The binder covers a mostly β-sheet surface of an SRPBCC domain-containing protein from Alphaproteobacteria, along with a loop near the target's N-terminus and the edge of a helix.

Target sequence: MASRTDPGRLQDDELLIVRTFEAPVALVFRVWQVRDHMIRWLGPKDFTCTHLEMDFRPGGKWRACIASANHGTYWMRGEYREIEPNSRIVYTFLWEDGDDQPGIETLVTVTLAEKQGKTVQSFHQAPFLSVESRDGHVGGWSECFERERTYAERLAREGNWDA

Starting design, an 80-residue minibinder: LTHAEQVEMDKIRVQTLFDLSDYLSDGELAIVGAHLMPATPKFHKEMVALIMQAIKELGGSKEKVKAKVFKILDDYAKLQ

Predicted starting complex, target first:
């Protein structure tokens, strides 16, 4: 059966991405919480996260850099607003540089649910200046969350949650 | 909406997506989430209840659950 693919139910300046994980919610939350985990998956395909600092608490600041030999080097930063263990992470996000809405602050809301060792992650971000920017971020985050899924599921299978 | 009410709706939405995860792909789950997220509290509650009933009644068939869920989304989109 064909599914609806129209993102227009949300406003044109918003995105929503969902990922299912064969990993417990505590592990999925941990790969967001622990700097030495997050640096391993943050960034689209062909990028490496070369810098990540994060003060994982409400009001804490974070800053990161992703780099690609083919696409350049980009800095981003923000501030954590809400943290509910294993359930919810809310933070601000902006690009410091580049051609895609530099300096424009967005709000990210990550929400998790878990049963019997599987997790659903919901990722919402807004606002974007254009549909083109929103769609580009959908593409970039989608690649990033595939890396997150591969990483978290490997840790779950191995049974060692250390970075 | 108060902040507490928004947080509760977010939790219900992601739990609903979890309950659908045996029937829908990640992309289809995002479509469901995209319809639930902007809904009024009344419509959000009604859609979730109908989705959960569809799983209960039709959960032996991925095709039937998917079809019913997307009909629920379509019906409520027409009301908004």
């Amino acid at each position: 059966m064909a599914s609806r693919t129209d993102p227009g139910r949300l406003q044109d300046d918003e995105l929503l991405i969902v990922r299912t994980f064969e990993a417990p919610v505590a592990l999925v939350f941990r790969v967001w919480q622990v700097r030495d985990h997050m640096i391993r998956w943050l960034g689209p395909k062909d990028f490496t996260c070369t810098h990540l600092e994060m003060d994982f608490r409400p009001g804490g600041k974070w800053r990161a850099c992703i780099a690609s030999a083919n696409h350049g080097t980009y800095w981003m930063r923000g501030e954590y607003r809400e943290i509910e263990p294993n359930s919810r992470i809310v933070y601000t996000f902006l690009w410091e540089d580049g051609d895609d809405q530099p300096g424009i602050e967005t709000l990210v809301t990550v929400t998790l649910a878990e049963k019997q060792g599987k997790t659903v992650q919901s990722f919402h971000q807004a606002p974007f200046l254009s549909v083109e920017s929103r769609d580009g971020h959908v593409g970039g985050w989608s690649e990033c969350f595939e890396r997150e899924r591969t990483y978290a599921e490997r840790l779950a299978r191995e049974g060692n949650w250390d970075a | 909406l108060t902040h507490a009410e928004q947080v509760e709706m977010d939790k219900i939405r992601v739990q609903t997506l979890f309950d659908l995860s045996d029937y829908l792909s990640d992309g289809e789950l995002a479509i469901v989430g995209a319809h639930l997220m902007p809904a009024t509290p009344k419509f959000h509650k009604e859609m979730v209840a109908l989705i959960m009933q569809a799983i209960k009644e039709l959960g032996g068939s991925k095709e039937k659950v998917k079809a019913k869920v997307f009909k629920i989304l379509d019906d409520y989109a027409k009301l908004q």

The binder's first helix lies across strands bearing target residues E82, E84, R88 and T111 to V120. Its second helix covers target L10, V18, T20 and H124 and reaches R149. Nothing here is measured in a laboratory: structures and outcomes alike are computed predictions. Each mutant carries a replacement in the binder and is compared with the current lead, initially the starting design.

## D10→E

D10→E ranks higher and becomes the current lead. The aspartate, in the first helix, forms a salt bridge with target R88. Glutamate keeps that bridge, packs against target R88 and T111, and hydrogen-bonds to T111. Its extra methylene probably supplies the reach needed to engage both residues.

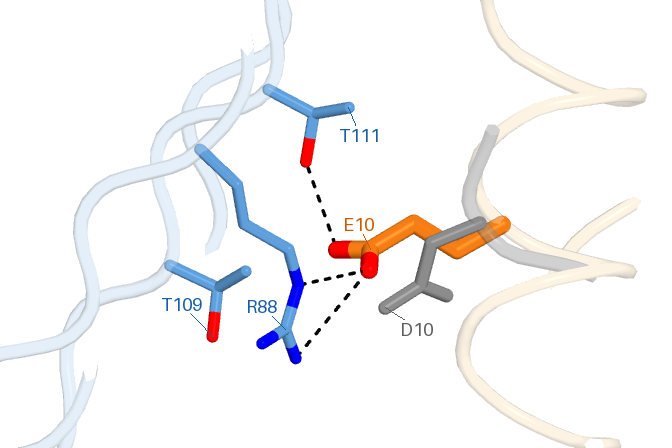
D10→E beside target R88, T109 and T111, with the old side chain gray, the new one orange and target residues blue. Here and below, any dashes link polar atoms that lie close in one sampled model; a bond that most other predictions lack is treated as absent in the text.

## P38→T

P38→T is predicted to be neutral, so the lead stands. The proline, in a loop after the second helix, rests on target G8 and R9. Threonine keeps these contacts, adds target L10 and hydrogen-bonds to the G8 backbone, all without evident benefit.

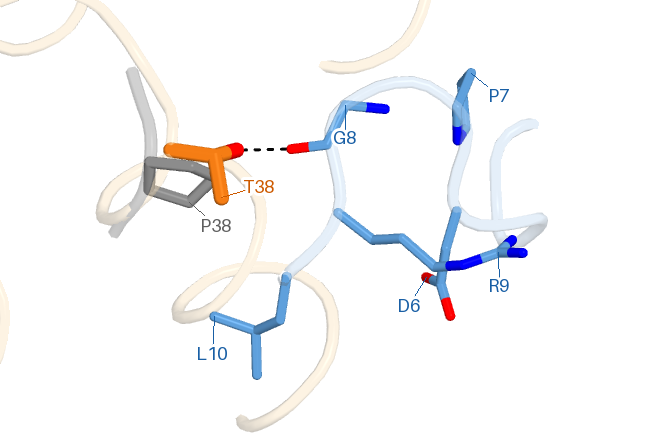
P38→T with target G8, R9 and L10.

## A34→L

A34→L comes out behind in the prediction and is dropped. Alanine in the second helix packs against target L10, and leucine extends this to target L16. Added hydrophobic contact does not explain a loss, though leucine may be too large to sit comfortably here.

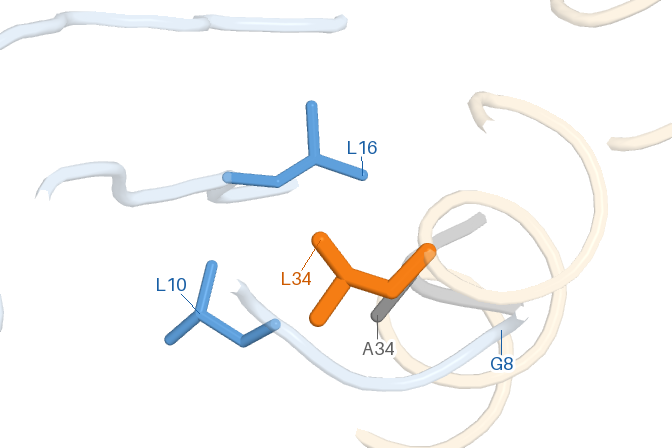
A34→L with target G8, L10 and L16.

## E10→Y

E10→Y ranks far lower and is discarded. Tyrosine gives up the salt bridge with target R88 and the hydrogen bond and packing with T111, lying against target T109 instead. The rigid ring seems unable to occupy the spot that the flexible glutamate fills.

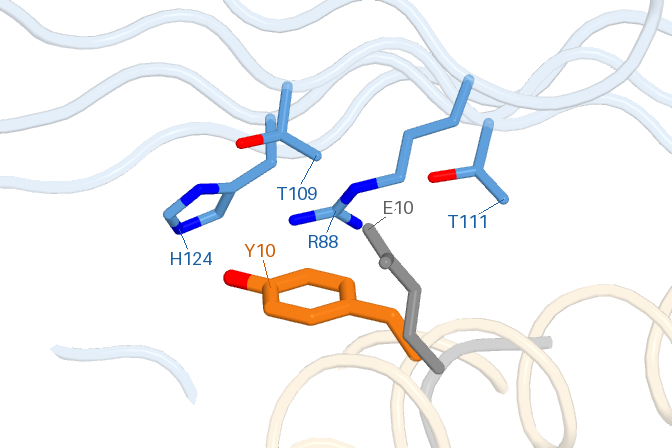
E10→Y with target R88, T109 and T111.

## P38→K

With P38→K the prediction is essentially unchanged, and proline stays. Lysine trades contact with target G8 for L10, keeps R9, and forms a salt bridge with target E14. An ion pair at this edge may gain little over interactions with water.

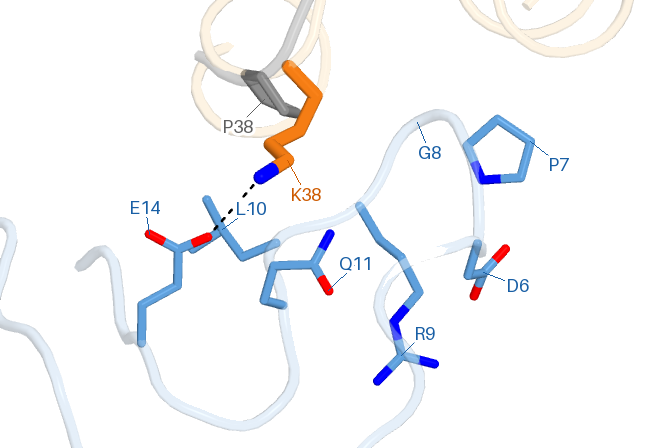
P38→K with target R9, L10 and E14.

## F18→Y

F18→Y ranks level with the current lead and is not adopted. Both rings, projecting from the first helix, pack against target E114, K115, K118 and V120. The tyrosine hydroxyl adds a hydrogen bond to the K115 backbone, which may merely offset the cost of shedding water.

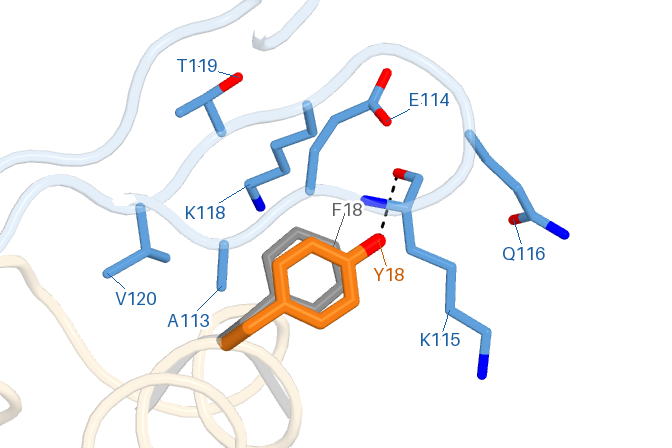
F18→Y with target E114, K115, K118 and V120.

## F18→A

F18→A is predicted to be beneficial, and this mutant, which retains E10, becomes the current lead. Alanine loses the ring's contacts with target E114, K115 and K118, touching only A113 and V120. Meanwhile, binder Q15 packs on target A113 and hydrogen-bonds to the E114 backbone, and binder D22 forms a salt bridge with target K118. Removing the ring plausibly lets these neighbors settle against the sheet.

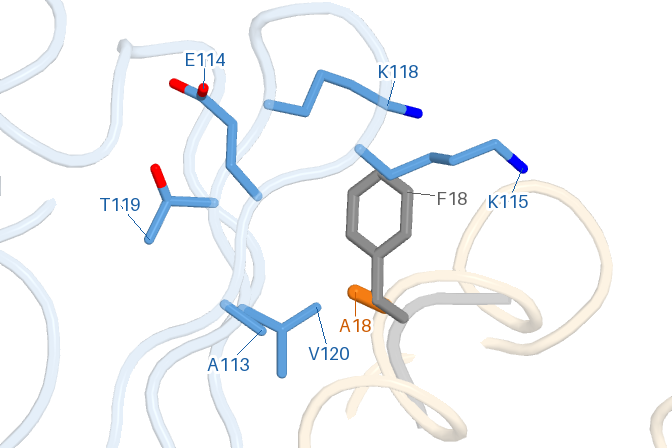
F18→A with target A113, E114, K118 and V120.

## E10→L

E10→L comes out even in the prediction, so glutamate is kept. In the current lead, binder E10 contacts target T111 but no longer bridges to R88. Leucine forfeits the T111 hydrogen bond yet packs against both residues. Charge thus appears dispensable in this background. Reaching T111, as glutamate and leucine do but aspartate and tyrosine do not, may matter more.

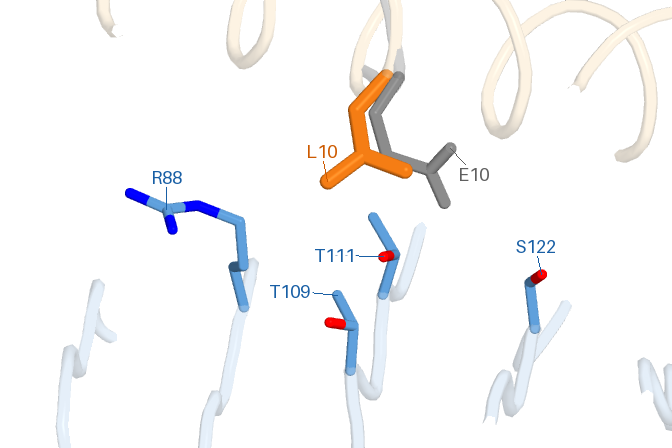
E10→L with target R88 and T111.

## L29→V

L29→V is predicted to be deleterious and is set aside. Leucine in the second helix packs on target V18, whereas the shorter valine only grazes target V18, T20 and V120. Binder E10 also loses its hold on target T111. Valine's short reach and weaker helix preference could both contribute.

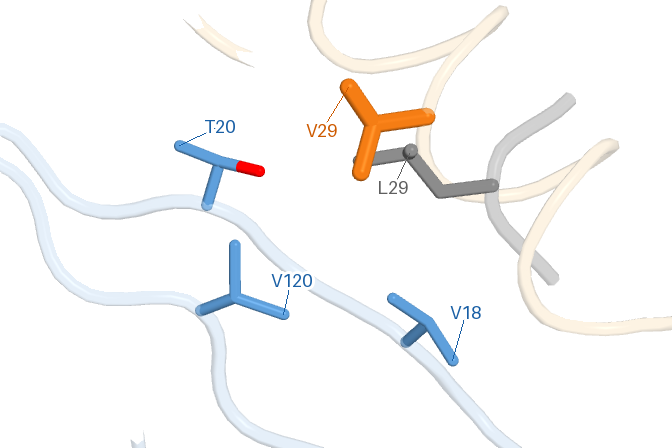
L29→V with target V18, T20 and V120.

## Q80→A

Q80→A leaves the ranking about where it was and is not kept. The C-terminal glutamine brushes target P7, and alanine has similarly faint contact with target R9. This end of the binder seems to contribute little.

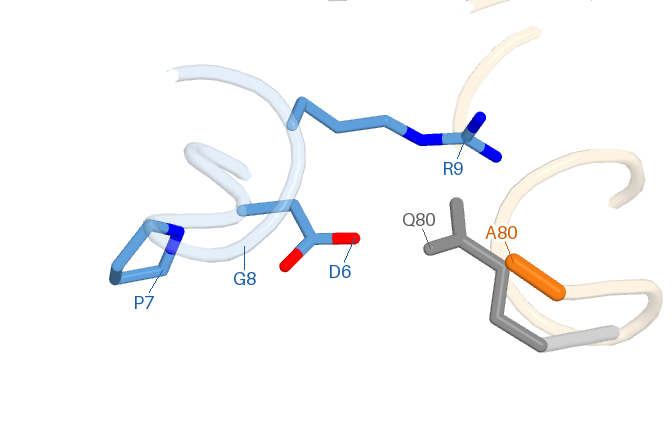
Q80→A with target P7 and R9.

## L29→K

L29→K ranks alongside the current lead, which remains in place. Lysine exchanges packing on target V18 for a hydrogen bond to target T20. Binder D26 gains packing on both residues, while binder D22 loses its bridge to target K118. These changes may cancel, and they suggest that a long side chain here need not be hydrophobic.

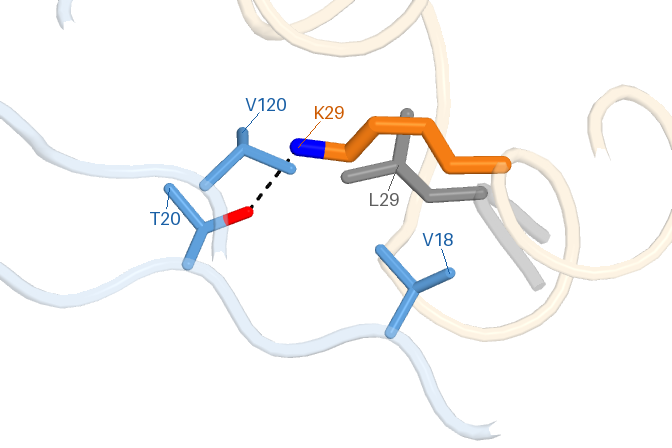
L29→K with target V18 and T20.

## P38→N

P38→N is neutral in the prediction and is not carried forward. Asparagine replaces proline's packing on target G8 and R9 with a hydrogen bond to the R9 backbone. As with threonine and lysine, a new polar contact from this loop brings no apparent advantage.

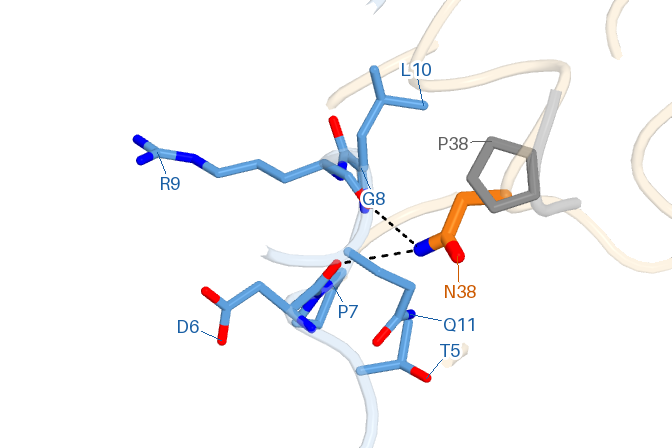
P38→N with target G8 and R9.

## L29→M

L29→M comes out neither ahead nor behind, so leucine stays. Methionine preserves the packing on target V18 and extends to target V120. Like leucine and lysine it is long and helix-friendly, which may be what separates all three from valine.

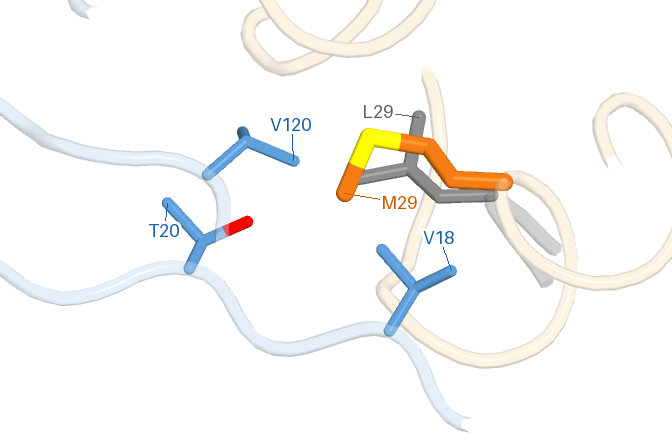
L29→M with target V18 and V120.

## A30→V

For A30→V, no appreciable change is predicted, and the lead is unaltered. Alanine and valine both pack on target V18 from the second helix. The extra methyl groups apparently fit but find no new partner.

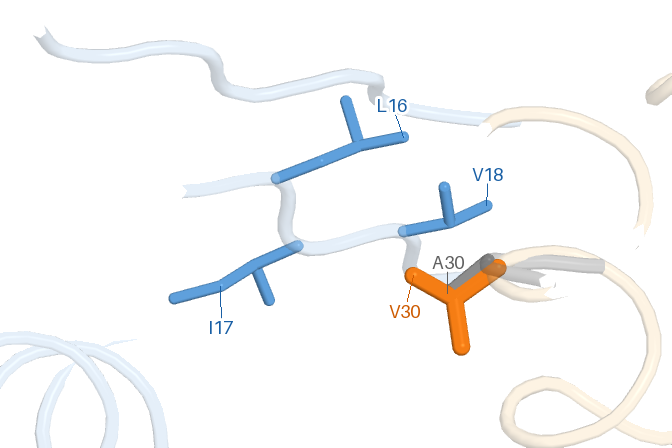
A30→V with target L16, I17 and V18.

## M37→H

M37→H ranks about equal to the current lead and is not adopted. Methionine, at the end of the second helix, packs against target L10, L16 and H124. Histidine loses L16, keeps the others and hydrogen-bonds to H124, perhaps making up in polar contact what it loses in hydrophobic cover.

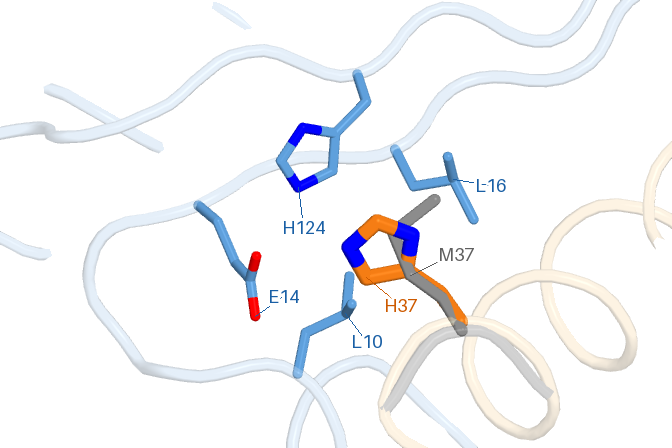
M37→H with target L10, L16 and H124.

## A34→V

A34→V is predicted to be neutral, and alanine is retained. Valine keeps the contact with target L10 and adds G8 and R9, but binder P38 loses those same residues. Contact is mostly redistributed, and valine's compactness may explain why it is tolerated where leucine is not.

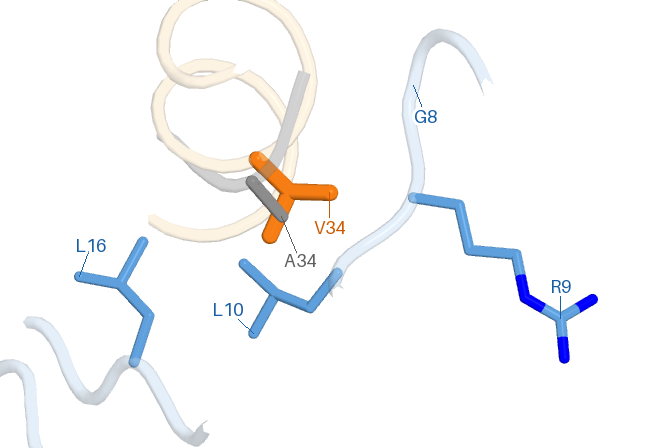
A34→V with target G8, R9 and L10.

## The resulting design and the target's preferences

The best design overall is D10→E/F18→A. It ranks far higher than the starting design, and its interface is predicted with confidence.

Final sequence: LTHAEQVEMEKIRVQTLADLSDYLSDGELAIVGAHLMPATPKFHKEMVALIMQAIKELGGSKEKVKAKVFKILDDYAKLQ

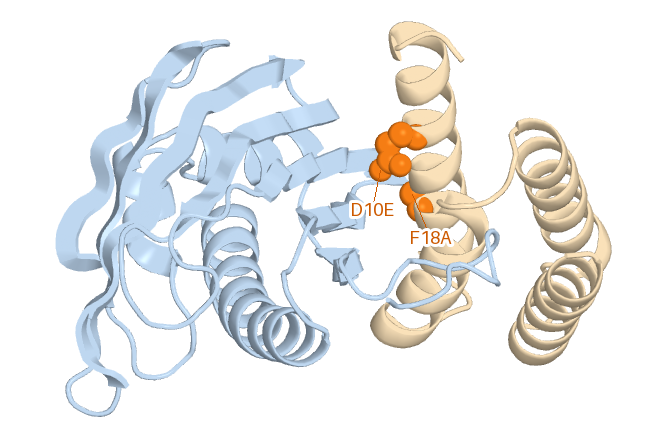
The final complex, with the target pale blue, the binder pale orange and the side chains of D10→E/F18→A as orange spheres.

On the first helix, the predictions favor a medium-length, flexible side chain at binder position 10 that reaches target T111. Glutamate serves, as does leucine in the A18 background. At position 18 they favor alanine over an aromatic ring, probably because it lets binder Q15 and D22 engage target E114 and K118.

On the second helix, they favor a long side chain at position 29, near target V18 and T20, whether leucine, methionine or lysine. Alanine or valine suits positions 30 and 34, over target V18 and L10 respectively, and methionine or histidine suits position 37, beside target H124. Positions 38 and 80 are indifferent to the replacements tried.

The modelled interface also rests on binder H3 with target E82, V7 with R88, K11 with E84, V14 with T111 and S122, and D26 with T20 and R149, although D26 also lies near the like-charged target E146. None of these binder positions is varied, so their needs are inferred from contacts alone.

The predictions disfavor tyrosine at binder position 10 most strongly, and also valine at 29 and leucine at 34. Overall, they favor side chains sized to their sites over those that simply add contacts.